The starting design is a 65-residue minibinder directed against a ferritin family protein from the Terrabacteria group. All structures and outcomes here are model predictions, so experiments might tell a different story.

Target sequence: MNSIERAIKLEIDGRNFYLQQAESATNNGLKSIFHTLAEEERIHAQILQNKAEALSYELVDTYAEIKNLFLEIEEYRDLIALAPDAVDAYSTALENERRSISLYTEMLKEATNEEERQVINFIIEQEKGHEKMMEQLVEMVSRPREWVESAEFGIREEY

Starting design: QRTRRELINEIRRRAFPLMKKYGFDNPDVREAWELFIRAIVRPSDTDDLERFLEKLEEIERRLAR

Backbone model:
Amino acid sequence: MNSIERAIKLEIDGRNFYLQQAESATNNGLKSIFHTLAEEERIHAQILQNKAEALSYELVDTYAEIKNLFLEIEEYRDLIALAPDAVDAYSTALENERRSISLYTEMLKEATNEEERQVINFIIEQEKGHEKMMEQLVEMVSRPREWVESAEFGIREEY
Amino acid sequence: QRTRRELINEIRRRAFPLMKKYGFDNPDVREAWELFIRAIVRPSDTDDLERFLEKLEEIERRLAR
């Protein structure tokens, strides 16, 4: 019920959701992306649990790796666009990432020491990376390719 | 002499690409990621982290065969 317990639950739920997306993915590259996101959510849950128990943890910068994952999602655009049924799943993941960021932002305002702020800020930045990836997935499954053709025909001089 | 932070970063750099290259269904990949997570969330001294890195290098060699 407290904020840390809610945050751990959101990370565990997010991990389970990404595991489901990995299982559903038909491409090994996409499976690997979802498995990586799932393991990052697991790391966040473990860091929060350790902090709550006054156990040690390290805040390990994964920015370069996450940026590479973000760039790799574009490589799967055609495959992702063929699965429009996934729009609800990816939209749900995006909402979950945004809800997590909102919870951590509230926790940041209530933080009482610098170590706590460092942990919360670290997780917020990672979740923002996840949010951007989910935004891209939602866009890919929501925007059919024919908009490019419509733009070409819509600009005809005959008007 | 490598610091604790340097050893954890090296473990990270080696573990991350294994997911894409070999897939998480491979138990060697899962073991490599378990070493990385243990390096983050367990109290480990530099001797333990050196041992983790040696195990990770062995895993990499097994995967490459």

The binder rests two helices and their connecting loop against the target. From the first helix, R4 and R12 form salt bridges with target E58 and E65, while I8, F16 and M19 pack along the surface. F24 in the loop lies against target H35 and E39. The second helix gathers F36, I37 and I40 around target I43, with V41 alongside.

Each step tests one substitution on the template, meaning the best design so far.

## Step 1: K20D

What happens with K to D at position 20, in the binder's first helix?

Prediction: The variant is predicted to bind far more weakly. K20 packs against target E72 and forms a salt bridge with it, whereas the aspartate variant cannot be placed reliably on the target. A negative charge near that glutamate may be repelled. The template keeps K20.

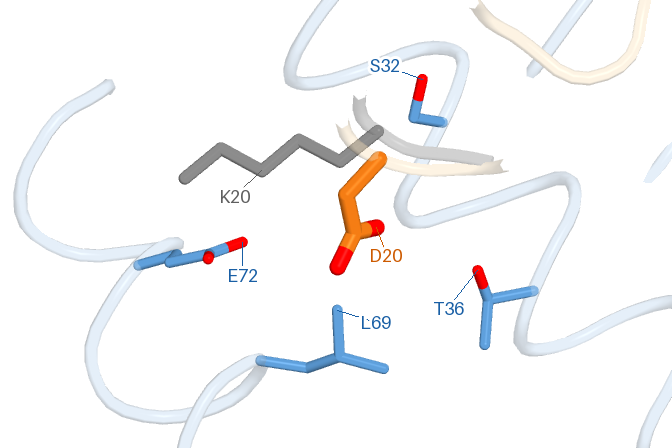
K to D at position 20, overlaid on the template's pose near target S32 and E72, with the old side chain gray, the new one orange and target residues blue. Dashes in these pictures mark polar contacts in a single prediction; only those that persist from model to model count as bonds in the text.

## Step 2: M19Q

How does M to Q at neighboring position 19 fare?

Prediction: It scores far below the template. M19 packs against target S32 and H35 and has a backbone hydrogen bond with S32. Glutamine still touches S32 and finds a hydrogen bond to target T36, but gives up the backbone bond and the H35 contact. A polar amide seems a poor replacement for methionine's flexible, nonpolar chain, and M19 stays.

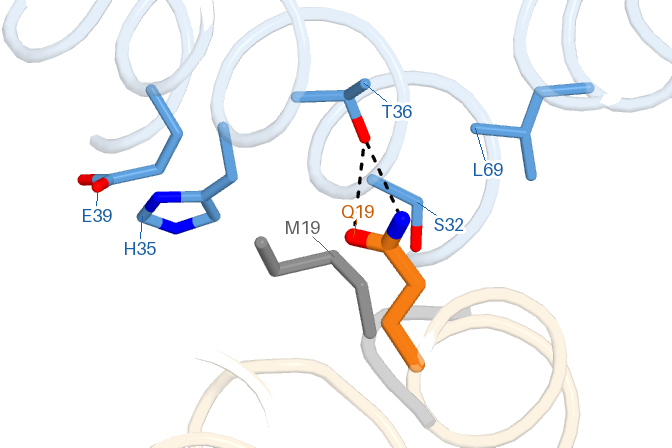
M to Q at position 19, with target S32, H35 and T36.

## Step 3: F16W

What does a larger ring do, with F to W at position 16?

Prediction: The two designs score about the same. F16, in the first helix, lies against target T36, T62 and E65. Tryptophan keeps these contacts and reaches target E40, while binder I40 loses its packing on target I47. There appears to be room for a bigger ring but no net reward for size alone. The template is unchanged.

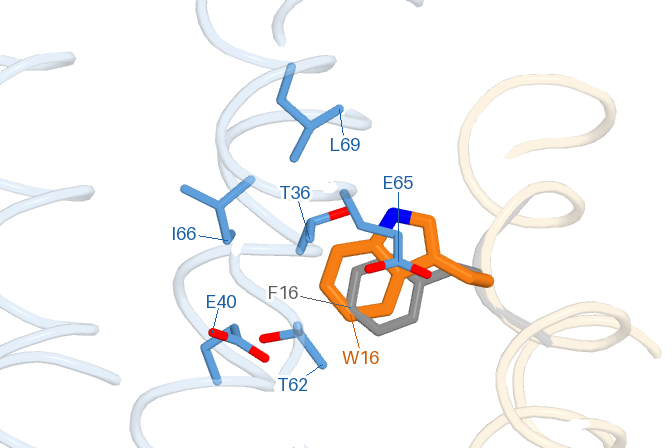
F to W at position 16, with target T36, E40, T62 and E65.

## Step 4: E34Q

What follows from E to Q at position 34, in the second helix?

Prediction: A large reduction in affinity is expected. E34 forms a salt bridge with target R42, and with glutamine the model finds no dependable binding arrangement. Because the two side chains have nearly the same shape, the negative charge is probably what matters. E34 is retained.

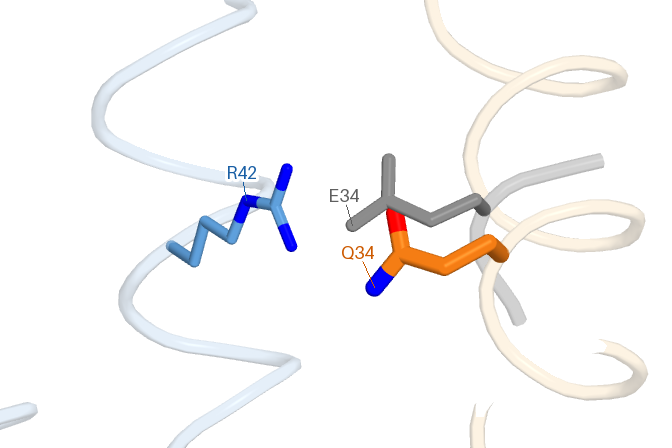
E to Q at position 34, with target R42.

## Step 5: K20G

What if the side chain is removed, with K to G at position 20?

Prediction: The variant outperforms the template in silico. Lysine's packing and salt bridge with target E72 disappear, and glycine only grazes target S32. That bridge is evidently dispensable, which suggests that aspartate's trouble comes from what it introduces. The contacts do not explain the gain itself, especially as glycine usually destabilizes a helix. This design becomes the template.

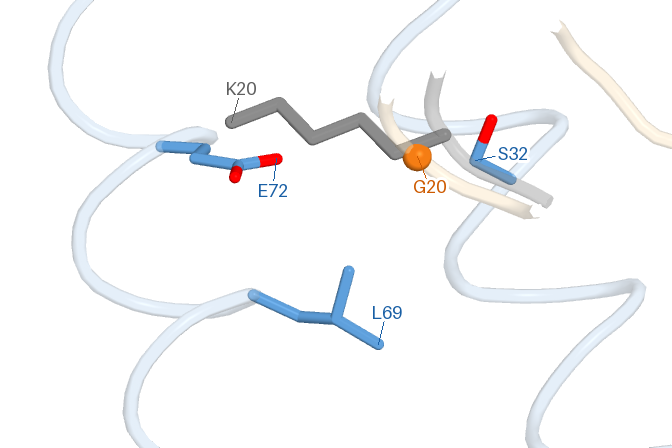
K to G at position 20, with target S32, L69 and E72.

## Step 6: M19H

How does the interface respond to M to H at position 19?

Prediction: The histidine variant is a much poorer predicted binder. It keeps methionine's packing on target H35 and adds a hydrogen bond to target T36, but loses both the packing and the backbone hydrogen bond at target S32. As with glutamine, a polar link to T36 does not seem to repay the lost contacts. M19 remains.

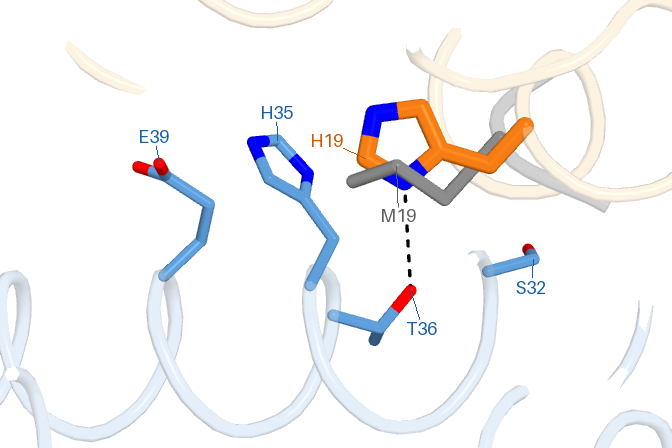
M to H at position 19, with target S32, H35 and T36.

## Step 7: V41H

What comes of V to H at position 41, at the end of the second helix?

Prediction: Binding is predicted to be far weaker. V41 packs against target Q46 and makes a backbone hydrogen bond to target N50. With histidine, the binder's placement becomes uncertain, so there are no trustworthy contacts to compare. The larger, polar ring may not fit where the compact valine sits, and the substitution is dropped.

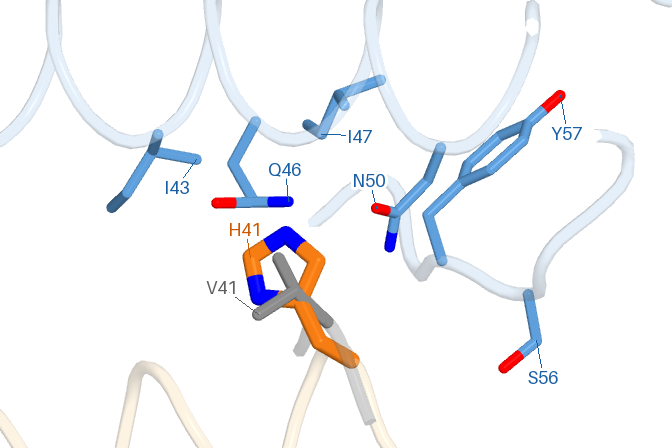
V to H at position 41, overlaid on the template's pose near target Q46, I47 and N50.

## Step 8: F36W

How does F to W at position 36, in the second helix, compare?

Prediction: Expected affinity is essentially unchanged. In the current template, F36 only brushes target I43 and V60. Tryptophan settles more firmly against V60, without an overall benefit. This hydrophobic patch seems to accept either aromatic ring, and the template keeps F36.

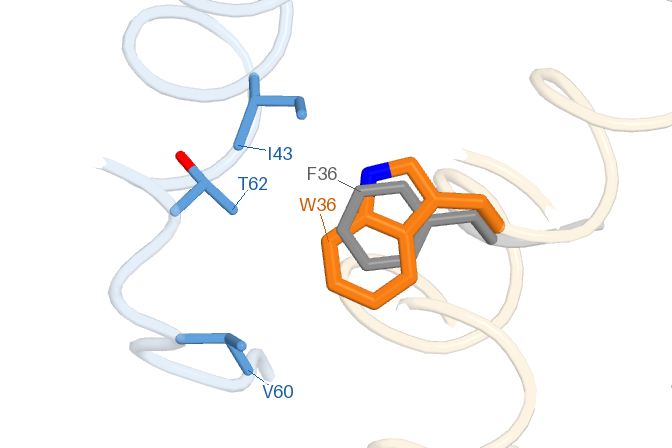
F to W at position 36, with target I43, V60 and T62.

## Step 9: F16Y

What does adding a hydroxyl do, with F to Y at position 16?

Prediction: This variant is predicted to bind more tightly. Tyrosine preserves phenylalanine's packing on target T36, T62 and E65, and both packs against and hydrogen bonds to target E40. Tryptophan also reaches E40 but without that bond, so the hydroxyl pairing with the carboxylate is a plausible source of the gain.

Nearby, binder I8, W33 and F36 gain packing on target V60, T36 and I43, respectively, while binder I40 loses some against target E58. The new template carries Y16 together with G20.

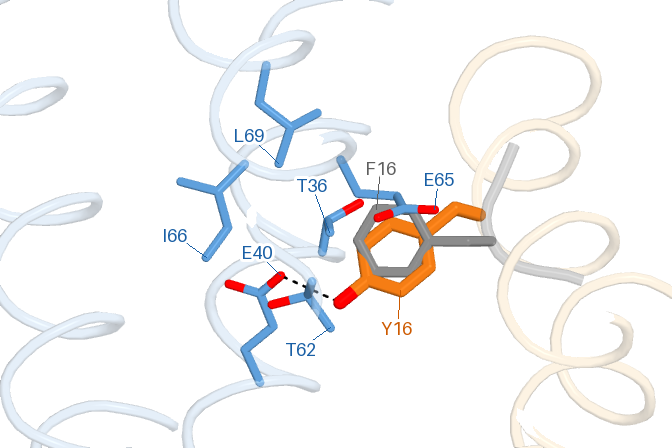
F to Y at position 16, with target T36, E40, T62 and E65.

## Step 10: A39V

What is the effect of A to V at position 39, in the second helix?

Prediction: It underperforms the template in silico. Alanine and valine alike make only glancing contact with target E58. Binder F36 gains packing on target V60, and binder P43 on target S56 and Y57, so the contacts offer no clear reason for the decline. Valine's branched side chain may suit the helix less well. A39 stays.

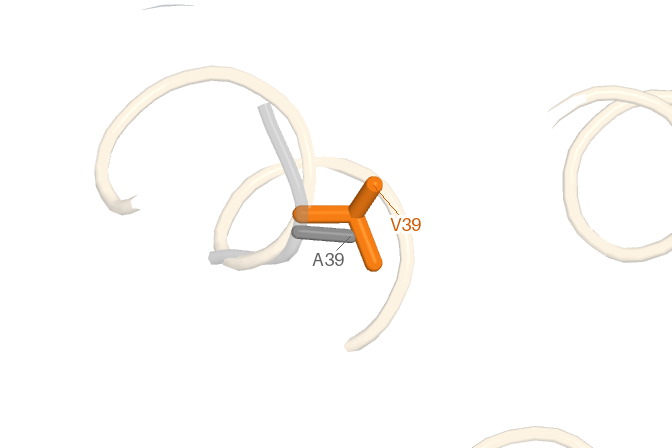
A to V at position 39, with no target residue close enough to be drawn.

## Step 11: I40V

What about trimming the next residue, with I to V at position 40?

Prediction: The variant scores roughly level with the template. I40 packs against target I43, I47 and V60, and its backbone hydrogen bonds to the backbone of target E58. Valine keeps that bond and the I47 contact but no longer reaches the others. The retained contacts may be the more important ones. With nothing gained, I40 remains.

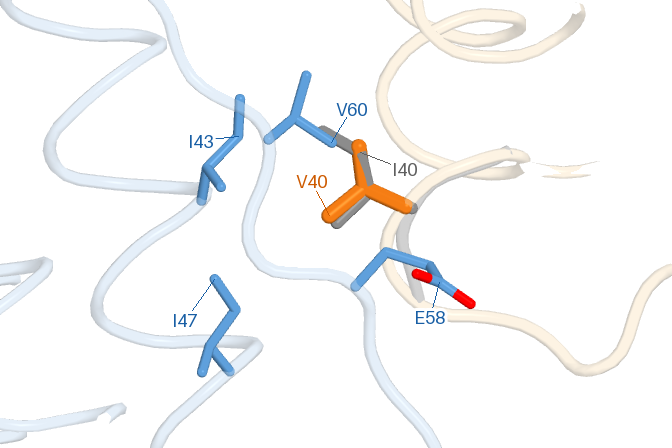
I to V at position 40, with target I43, I47, E58 and V60.

## Step 12: A39G

Where does A to G at position 39 lead?

Prediction: The substitution is expected to reduce affinity sharply. Glycine, like alanine, hardly meets target E58, but contacts change elsewhere. Binder I40 gains packing on E58, while I8 loses target V60, R12 loses its hydrogen bond to the backbone of target D61, and Y16 loses its packing on target E40. A more flexible second helix might disturb how the first is presented. The template keeps alanine.

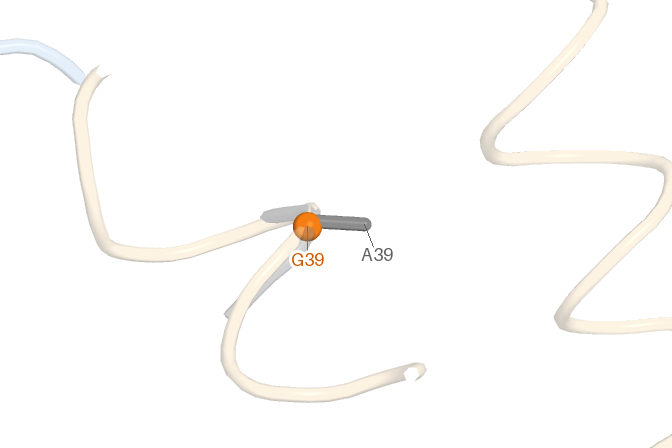
A to G at position 39, with no target residue near enough to show.

## Step 13: E34I

How does a hydrophobic substitution, E to I at position 34, turn out?

Prediction: It scores far below the template, and no reliable pose emerges. E34 sits close to the like-charged target E39 as well as pairing with target R42. Isoleucine removes both the possible repulsion and the salt bridge. Taken with the glutamine result, this suggests that the attraction to R42 matters more. E34 is kept.

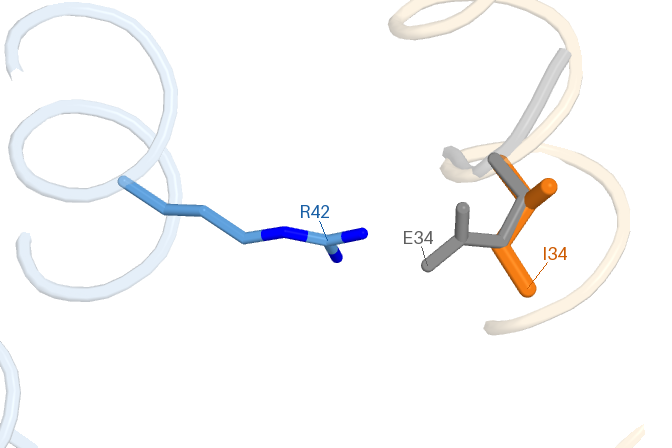
E to I at position 34, overlaid on the template's pose beside target R42.

## Step 14: F24E

What happens in the connecting loop with F to E at position 24?

Prediction: The result is a far poorer predicted binder. F24 packs against target H35 and E39, while glutamate keeps only H35. The binder also shifts, and its M19 loses contact with target S32 and T36, including the backbone hydrogen bond. Replacing a broad nonpolar ring with a negative charge beside target E39 probably unseats this end of the interface. F24 stays.

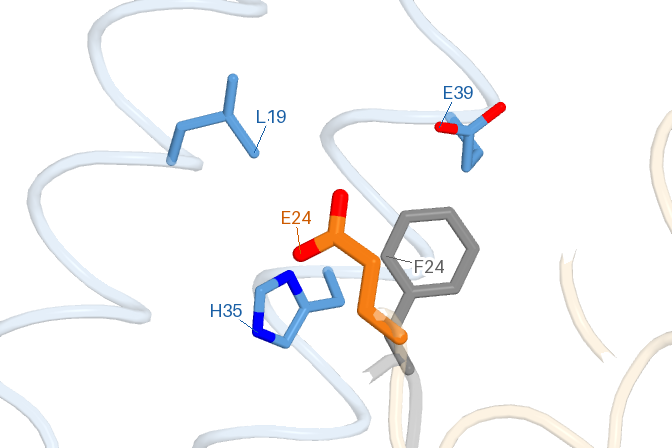
F to E at position 24, with target L19, H35 and E39.

## Step 15: M19V

How does a shorter nonpolar side chain do, with M to V at position 19?

Prediction: The variant is predicted to bind more weakly. In this template M19 spans target S32, H35 and T36. Valine holds on to S32, backbone hydrogen bond included, but falls short of the other residues. Elsewhere, binder W33 trades packing on target T36 for a hydrogen bond to target E39, and binder R12 loses its bond to target D61.

The penalty is milder than for glutamine or histidine on earlier templates, perhaps because the S32 bond survives. Methionine is retained.

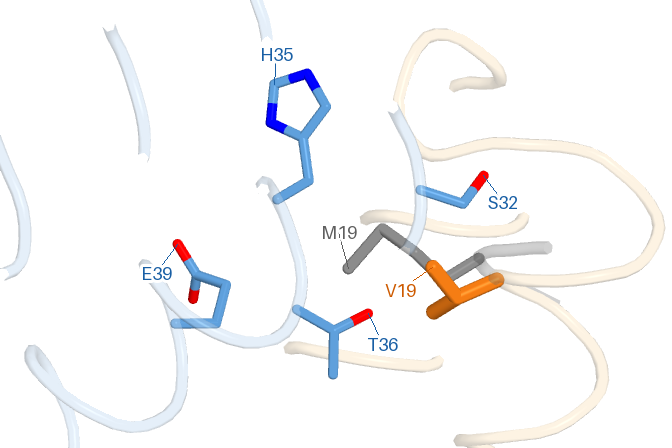
M to V at position 19, with target S32, H35 and T36.

## Step 16: A39Y

What does an aromatic ring do, with A to Y at position 39?

Prediction: It underperforms in silico by a wide margin. Despite its size, tyrosine only skims target E58, as alanine does. Binder P43 gains packing on target S56 and Y57, but binder M19 loses target T36 and binder F36 loses target I43. Since smaller and larger replacements both fare worse, alanine probably serves the binder's own shape, and it stays.

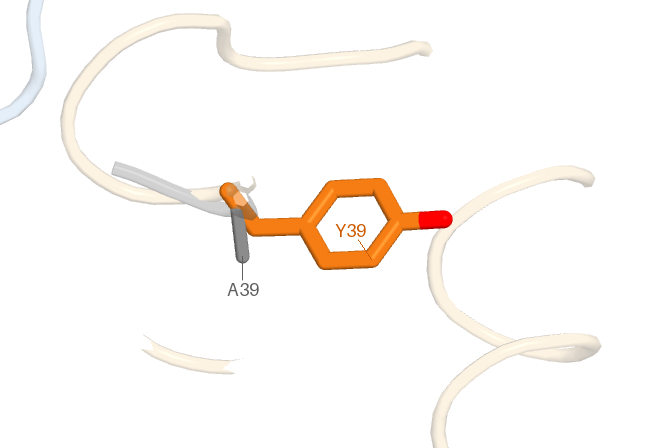
A to Y at position 39, with no target residue within drawing range.

## What this target wants

The best design is the one from step 9, combining K to G at position 20 with F to Y at position 16. It scores far above the starting design, and its interface is predicted with confidence.

Final design: QRTRRELINEIRRRAYPLMGKYGFDNPDVREAWELFIRAIVRPSDTDDLERFLEKLEEIERRLAR

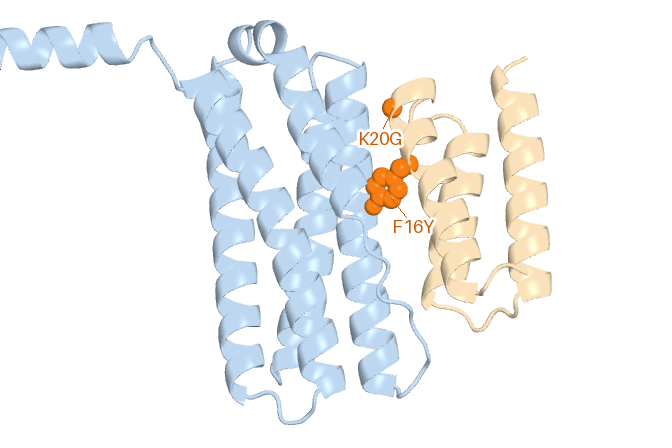
The final complex, with the target pale blue, the binder pale orange and the side chains that differ from the start as orange spheres.

The predictions favor nonpolar packing supported by well-placed polar partners. On the binder's first helix, position 16 does best as tyrosine, an aromatic ring that can hydrogen bond to target E40. Position 19 prefers methionine's long reach across target S32, H35 and T36, and position 20 does best as glycine. The loop favors phenylalanine at 24, against target H35 and E39.

On the second helix, the predictions favor a negative charge at 34 for target R42, alanine at 39 and a compact valine at 41. Position 36 accepts phenylalanine or tryptophan, and position 40 isoleucine or valine. Binder R4, I8, R12, W33 and I37 also contribute contacts, though no step tests them.

The changes to avoid, by these predictions, are acidic residues at 20 or 24 near the target's glutamates, polar or shortened side chains at 19, loss of the charge at 34, histidine at 41, and either shrinking or enlarging the alanine at 39.